The target was a type II toxin-antitoxin system RelE/ParE family toxin from Pseudomonadota.

Target sequence: MPHQVKFTPRAERHLRDLQHYIAAEAGPQTAGRYIERVIDYCLRLETFPLRGTQRDDLRAGLRVLGFERRVAIAFSVEDAVVVVHGIFYGGQDFERLWRDKS

Starting nanobody, numbered sequentially along the chain: DVQLVESGGGLVQPGGSLRLSCAASESISRFRPMAWYRQGPGEQRELVAVILSSEFRNYADSVKGRFTISRDNAKNMVYLLMSNLRPEDTAVYYCNRRRDGPWGQGTQVTVSS

Structure prediction before any mutation:
């Protein structure tokens, strides 16, 4: 049975922030296309949810998947649901960004 | 498994409007992304609009400013309001929870004078 992918309010806010950032740097058309590709990539977790690197050190059950070496997707697999907790731009600095909300 | 049934298509003149409906057989989480796709004659299926929550929507460039995706989670419905329709919008429109299927029958939209 395929998993359902859900985005938390934090992950949705991250997508909105990323869209605004790219729009300012490269225009709204480029930003929209990039956000579409990020969302589509997350939705692939419905079929192959156990991807990415396990990061239980950051949160029990957390997995982190990279997209185009620029975006880190933080998610967990909880029964038949994939929960996307965050979308982080900035590549390899994901750990700092994950913790920086306090 | 949730079944999705598209409706609301039809024949319309250029500049006209239509509202497509997608009825889900079961409750769909308000956080579950939903999307409309379309496939024109001889074309590959393309993403038209995606909605994560009522606060976040994204559109293909070809329809931005003309189409609006929305959802009513209490009624298990997703909608696509299409305005200022053009002949190039002629296609079978599909509602889907997943990019790779399975696909329903879709609903035909034909824009012609």
């Amino acid at each position: 049975m395929p998993h359902q992918v859900k985005f938390t309010p934090r992950a949705e806010r991250h997508l909105r922030d990323l869209q605004h950032y790219i729009a300012a740097e490269a225009g709204p058309q480029t930003a929209g296309r990039y956000i579409e590709r990020v969302i589509d990539y997350c939705l692939r977790l419905e079929t192959f949810p156990l991807r990415g690197t396990q990061r239980d050190d950051l949160r029990a059950g957390l997995r982190v998947l990279g997209f185009e070496r620029r975006v880190a997707i933080a998610f967990s697999v909880e029964d038949a649901v994939v929960v996307v907790h965050g979308i982080f731009y900035g590549g390899q600095d994901f750990e700092r960004l994950w913790r920086d909300k306090s | 498994d949730v079944q999705l049934v598209e409706s609301g298509g039809g024949l319309v003149q250029p500049g006209g409007s239509l509202r497509l409906s997608c009825a889900a057989s079961e409750s769909i989480s308000r956080f579950r992304p939903m999307a409309w796709y379309r496939q024109g004659p001889g074309e590959q299926r393309e993403l038209v609009a995606v909605i994560l929550s009522s606060e976040f929507r994204n559109y293909a460039d070809s329809v931005k400013g003309r189409f609006t995706i929305s959802r009513d989670n209490a009624k298990n419905m997703v909608y696509l309001l299409m305005s200022n329709l053009r002949p190039e919008d002629t296609a079978v429109y599909y509602c889907n929870r997943r990019r790779d299927g399975p696909w329903g029958q879709g609903t035909q939209v034909t824009v012609s004078s």

All structures and effects on binding were computed predictions, not measurements.

In the first trial, S29D in CDR1 was predicted to strengthen binding to the target. The serine had simply rested against target K6. The aspartate kept that contact and added a salt bridge to the lysine, which probably explained the gain. This variant became the parent sequence, the best design so far, from which later trials were made and against which they were judged.

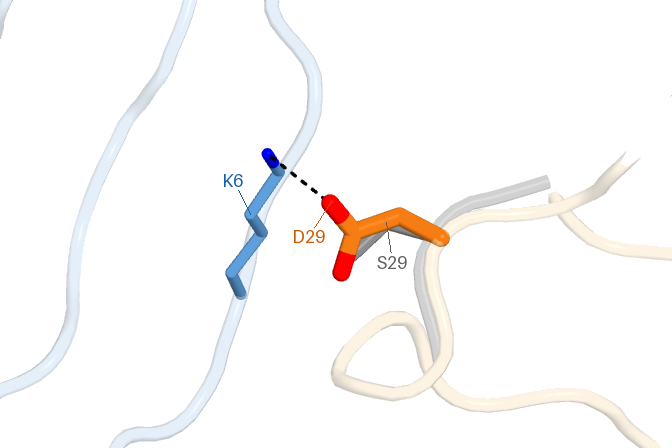
S29D beside target K6, with the old side chain in gray, the new one in orange and target residues in blue. In every panel, a dashed line is a polar contact in that particular model; the text counts only contacts that most of the models share.

With E55D in CDR2, the nanobody was expected to bind the target no differently. The glutamate had only grazed target R16, and the shorter aspartate made no lasting contact, so there was apparently little to lose. The replacement was not kept.

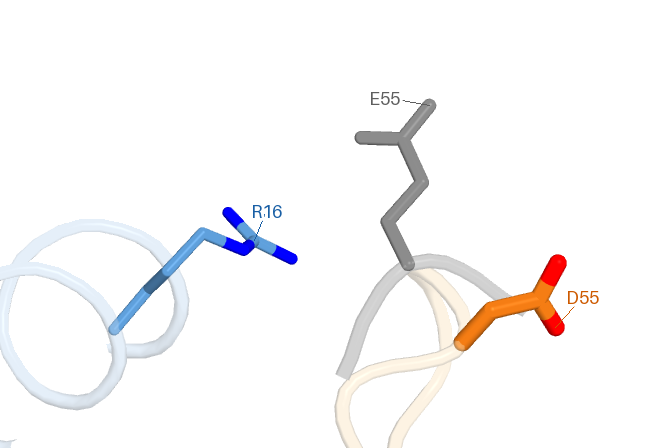
E55D near target R16.

F56V, also in CDR2, seemed to hurt predicted binding badly. The phenylalanine had lain against target L15, R16 and I35, and the valine variant could not be placed reliably on the target. Valine is hydrophobic too, but was probably too small to cover this helical surface. The parent sequence kept F56.

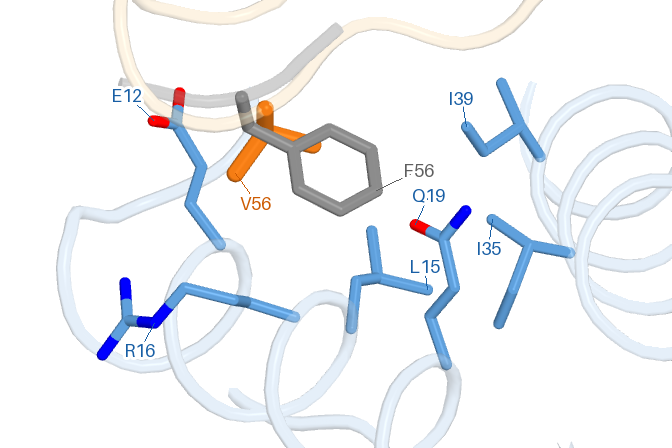
F56V among target E12, L15, R16, Q19, I35 and I39.

Together, F56E and R99H greatly weakened predicted binding, leaving no dependable model of the complex, and were dropped. The first put a charge where the ring had met a largely hydrophobic patch. The second removed a CDR3 arginine that had formed a salt bridge with target D40, though close to the like charge of target R44. Either could have caused the loss.

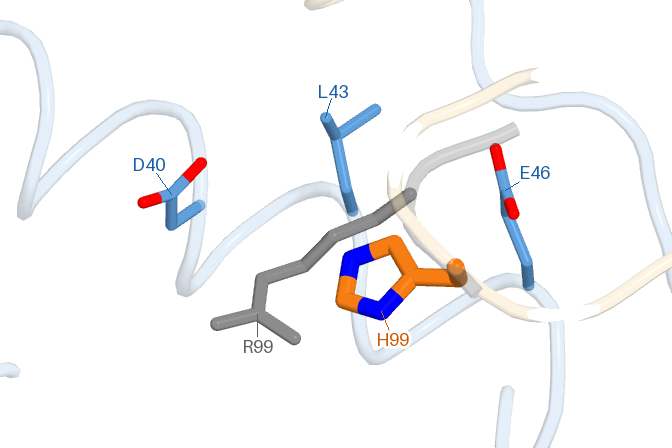
R99H with target D40, L43 and E46.

R98N in CDR3 made the nanobody bind better in the prediction. The arginine had contacted target P2 and paired with target E46, whereas the asparagine only brushed E46. Binder R32 lost its own salt bridge to E46 as well. These losses did not explain the improvement, but they suggested that the charge pairs with E46 were dispensable. N98 joined the parent sequence.

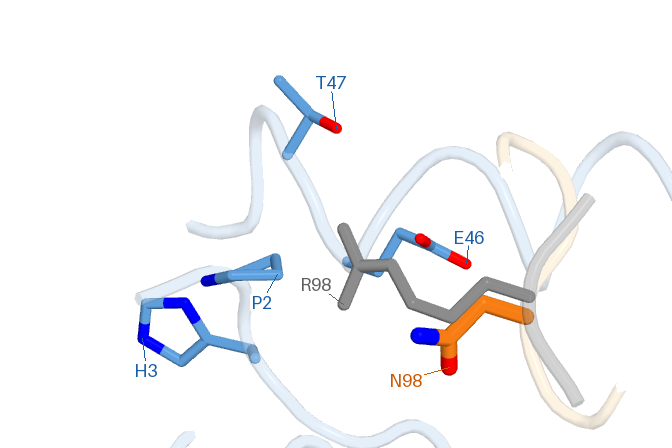
R98N with target P2, H3, E46 and T47.

V50M in CDR2 appeared very harmful to predicted binding. The valine had sat against target I39, and with methionine no trustworthy binding arrangement emerged. The longer side chain may not have fitted in the space between the proteins. V50 was retained.

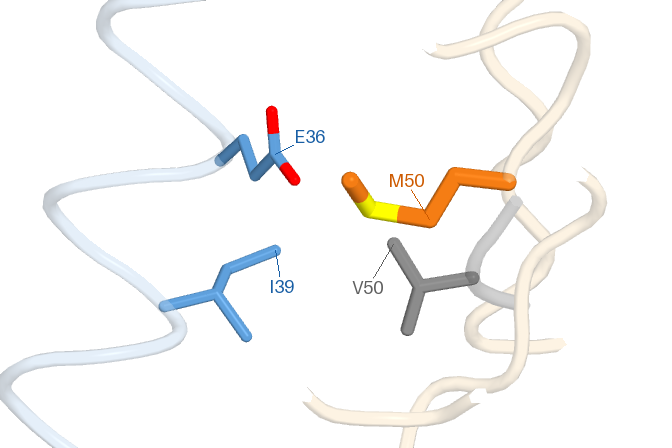
V50M beside target E36 and I39.

D100A in CDR3 left predicted binding essentially unchanged. The aspartate had been close to the like charge of target E46. Alanine removed that pairing and formed a backbone hydrogen bond to E46. The lack of benefit suggested that any repulsion had been mild, and D100 stayed.

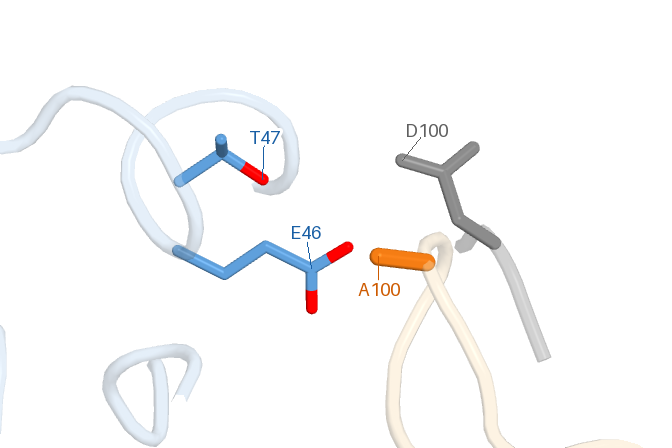
D100A near target E46 and T47.

P33L in CDR1 and S53G in CDR2 together made the nanobody a far better predicted binder. The proline had contacted target F7, while the leucine lay against target I39. The serine had hydrogen-bonded to target E12, which the glycine hardly reached. Nearby, binder F31 and R32 gained packing against target K6 and binder E55 gained a backbone hydrogen bond to E12, while binder F56 lost contact with E12.

Leucine may have suited the hydrophobic surface better, and glycine may have let CDR2 settle against the helix, but their contributions could not be separated. Both entered the parent sequence.

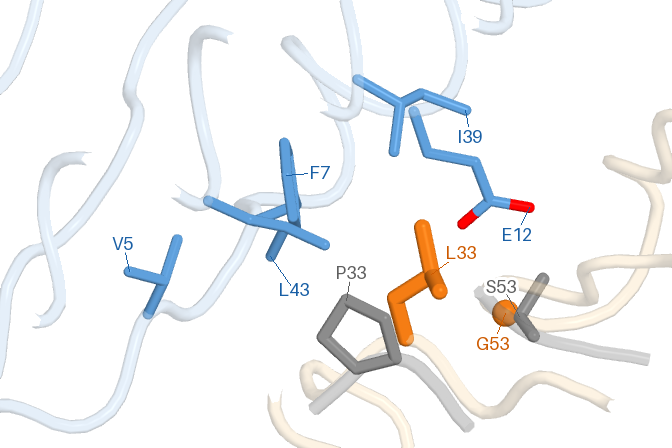
P33L and S53G with target V5, F7, E12, I39 and L43.

G53R seemed to damage predicted binding severely. The glycine had only just touched target E12, and the arginine variant had no reliable placement. Although arginine could in principle pair with that glutamate, a position that had accommodated serine and glycine probably lacked room for it. G53 remained.

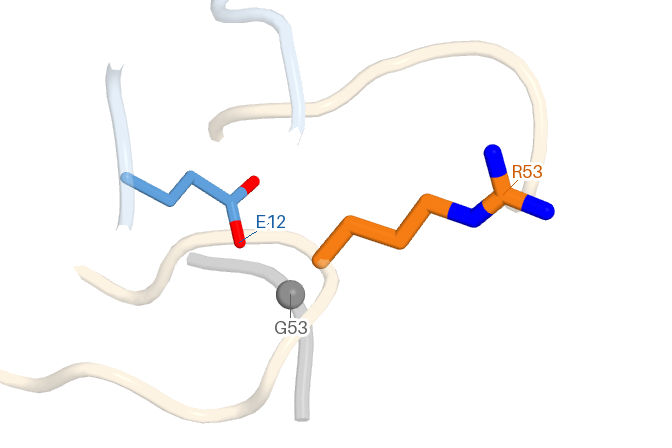
G53R beside target E12.

F31L in CDR1 with E55L in CDR2 sharply weakened computed binding. L31 preserved the phenylalanine's contacts, lying against target K6 and P9 with a backbone hydrogen bond to target F7. L55 kept the backbone bond to target E12 and packed against target E12 and R13, but gave up the salt bridge that E55 now made with target R16. Losing this charge pair was a plausible cause, although F31L could not be excluded. Neither replacement was kept.

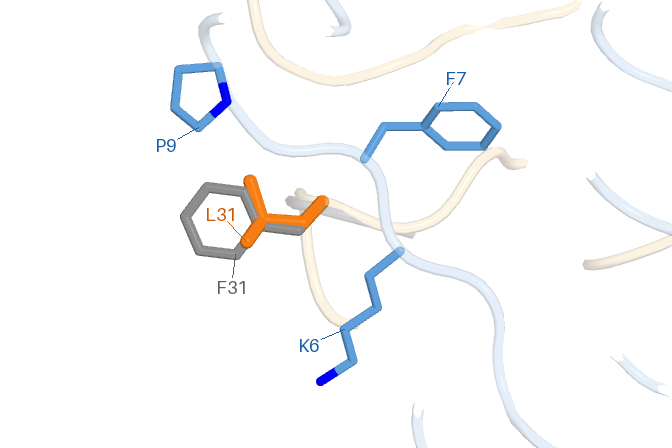
F31L with target K6, F7 and P9.

R57W in CDR2 with R99K in CDR3 made the nanobody bind far worse in the prediction, with no credible complex. R57 had made a backbone hydrogen bond to target Q19. R99 had lain along target D40, L43 and R44, with a salt bridge to D40 and a backbone hydrogen bond to target E46. Tryptophan's bulk could have disturbed CDR2, or lysine could have kept the charge without reproducing arginine's fit. The pair was discarded.

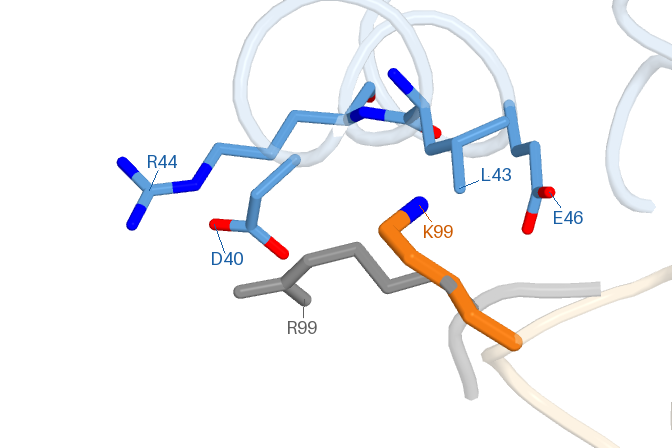
R99K with target D40, L43, R44 and E46, with the variant laid onto the earlier design's pose.

D29N with V50A looked strongly detrimental to predicted binding. The neutral asparagine lost the salt bridge to target K6 and scarcely touched it. Alanine at position 50 made only marginal contact with target I39, as valine did by this stage. The lost charge pair agreed with the earlier gain from S29D, but the smaller alanine might also have loosened local packing. The parent sequence was unchanged.

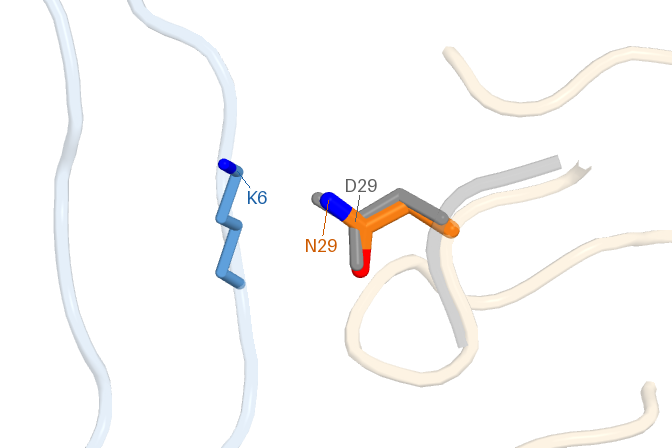
D29N beside target K6.

S54T in CDR2 left computed binding about the same. Serine and threonine both hydrogen-bonded to target E12 through the backbone, so the added methyl group apparently mattered little. It was not adopted.

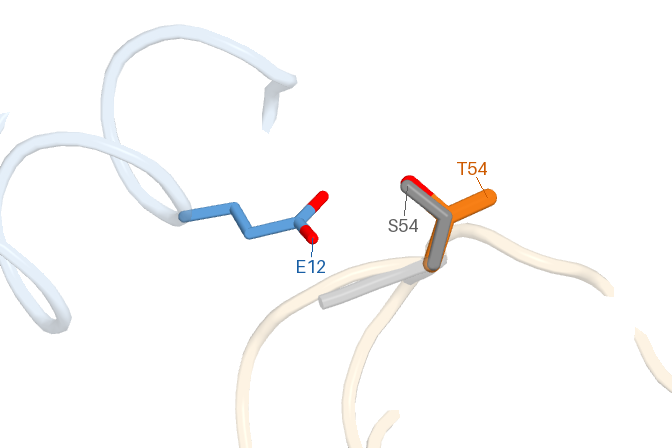
S54T beside target E12.

With F31N, the nanobody was predicted to bind about as well as before. The asparagine gave up the ring's packing against target K6 and P9, but lay against target F7 and preserved the backbone hydrogen bond to it. This suggested that the main-chain pairing with the target strand mattered more than the ring. The parent sequence kept F31.

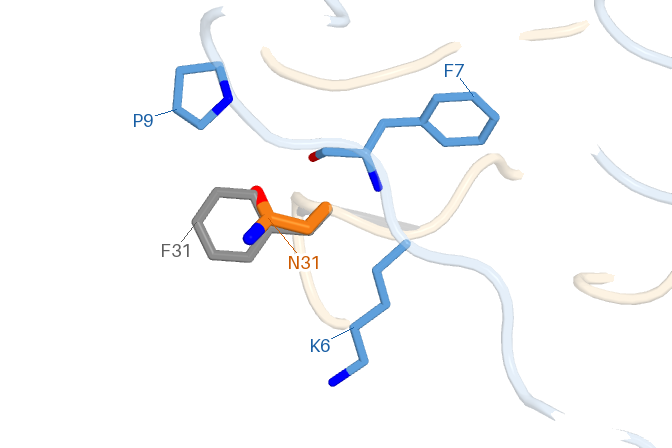
F31N with target K6, F7 and P9.

N58F in CDR2 with R99Y seemed to hurt predicted binding, and the nanobody docked differently. N58 had hydrogen-bonded to target Q19 and the backbone of target G32, and rested on target I35. F58 instead lay against target L15, R16, Q19, I35 and I39, much of the patch previously covered by binder F56. Y99 left the area around target D40 for target Q29, G32 and R33, with a backbone hydrogen bond to target E36. The lost polar contacts may have helped set the original orientation. Neither replacement was carried forward.

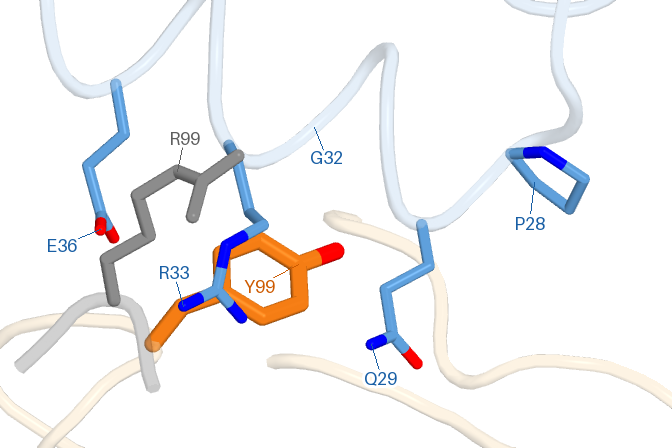
R99Y with target P28, Q29, G32, R33 and E36, with the old binder laid onto the new pose.

S54R with Y59K, both in CDR2, was predicted to weaken binding greatly and gave no convincing complex. S54 had made a backbone bond to target E12, while Y59 had only skimmed target G32. The arginine may have crowded the loop, or the added positive charges may have been unwelcome near the target's arginine-bearing helices. The cause was unresolved, and both were dropped.

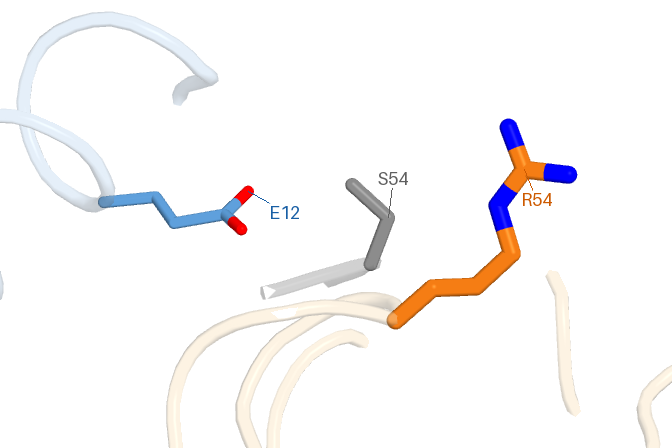
S54R near target E12, with the variant laid onto the earlier design's pose.

R30N in CDR1 made no real difference to how well the nanobody was predicted to bind. The arginine had formed a salt bridge with target E12, and the asparagine had no persistent contact. That bridge apparently added little, perhaps because CDR2 also held E12. R30 stayed.

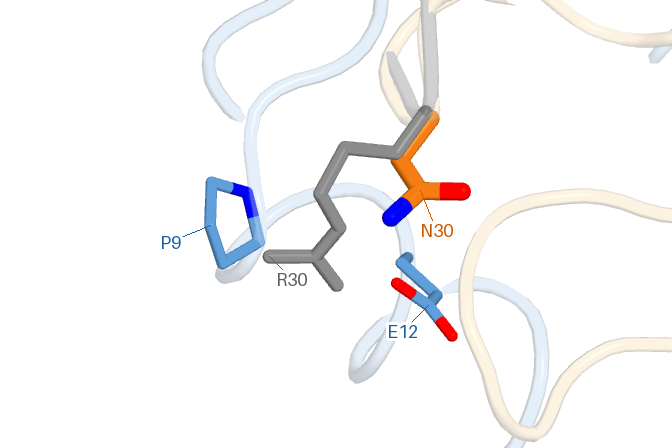
R30N near target P9 and E12.

S54A seemed neutral for predicted binding. Alanine kept the backbone hydrogen bond to target E12, as threonine had, suggesting that the hydroxyl was unnecessary and that several small residues could serve. The parent sequence retained serine.

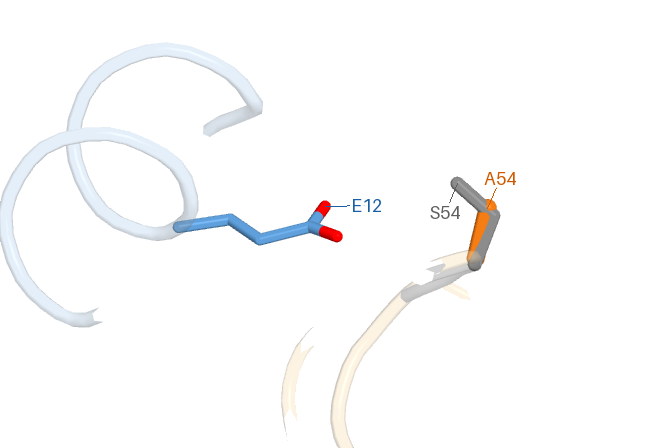
S54A beside target E12.

F31I greatly weakened predicted binding and was not kept. The isoleucine held no stable contact with the target, losing both the packing against K6 and P9 and the backbone bond to F7. Binder D29 lost its salt bridge to target K6, and binder R32 left target Q4 and K6 and paired with target E12. Since leucine and asparagine had both preserved the backbone bond, isoleucine's branching close to the main chain may have displaced CDR1 from the strand.

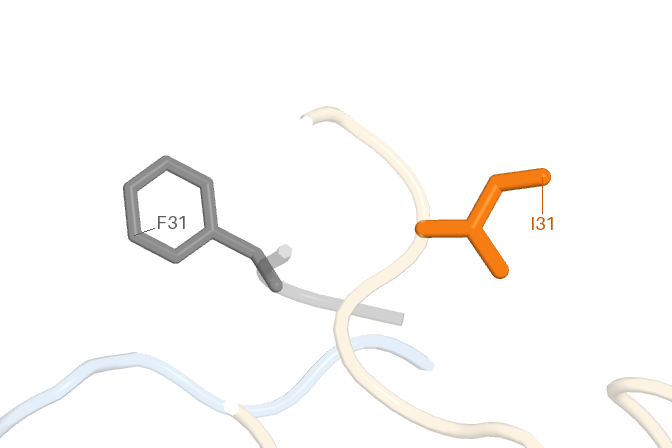
F31I, with the old binder laid onto the new pose and no target residue close enough to be drawn.

The best design overall carried S29D, P33L, S53G and R98N. It had a confidently modelled interface and was predicted to bind far better than the starting nanobody.

Final sequence: DVQLVESGGGLVQPGGSLRLSCAASESIDRFRLMAWYRQGPGEQRELVAVILGSEFRNYADSVKGRFTISRDNAKNMVYLLMSNLRPEDTAVYYCNRNRDGPWGQGTQVTVSS

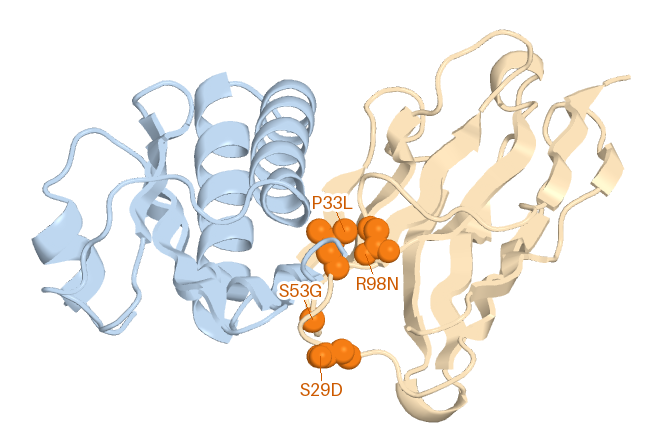
The final complex, with the target in pale blue, the binder in pale orange and side chains that differ from the start as orange spheres.

Along the target's strand, the predictions favored an acidic residue at binder position 29 facing target K6, and a residue at 31 that preserved the backbone bond to target F7. Phenylalanine or asparagine served there, while isoleucine did not. On the helices, they favored a large hydrophobic ring at binder position 56 over target L15, R16, I35 and I39. They also favored leucine at 33, against target I39, combined with glycine at 53, and accepted small residues at 54 whose backbone bonded to target E12.

Binder E55 opposite target R16, N58 at target Q19 and G32, and R99 at target D40 looked worth preserving, though on the evidence of paired replacements. Salt bridges from binder positions 30 and 98 appeared dispensable, with asparagine preferred over arginine at 98. The predictions argued against long side chains at 50 and 53, against shrinking F56, and against anything that pulled CDR1 off the target strand.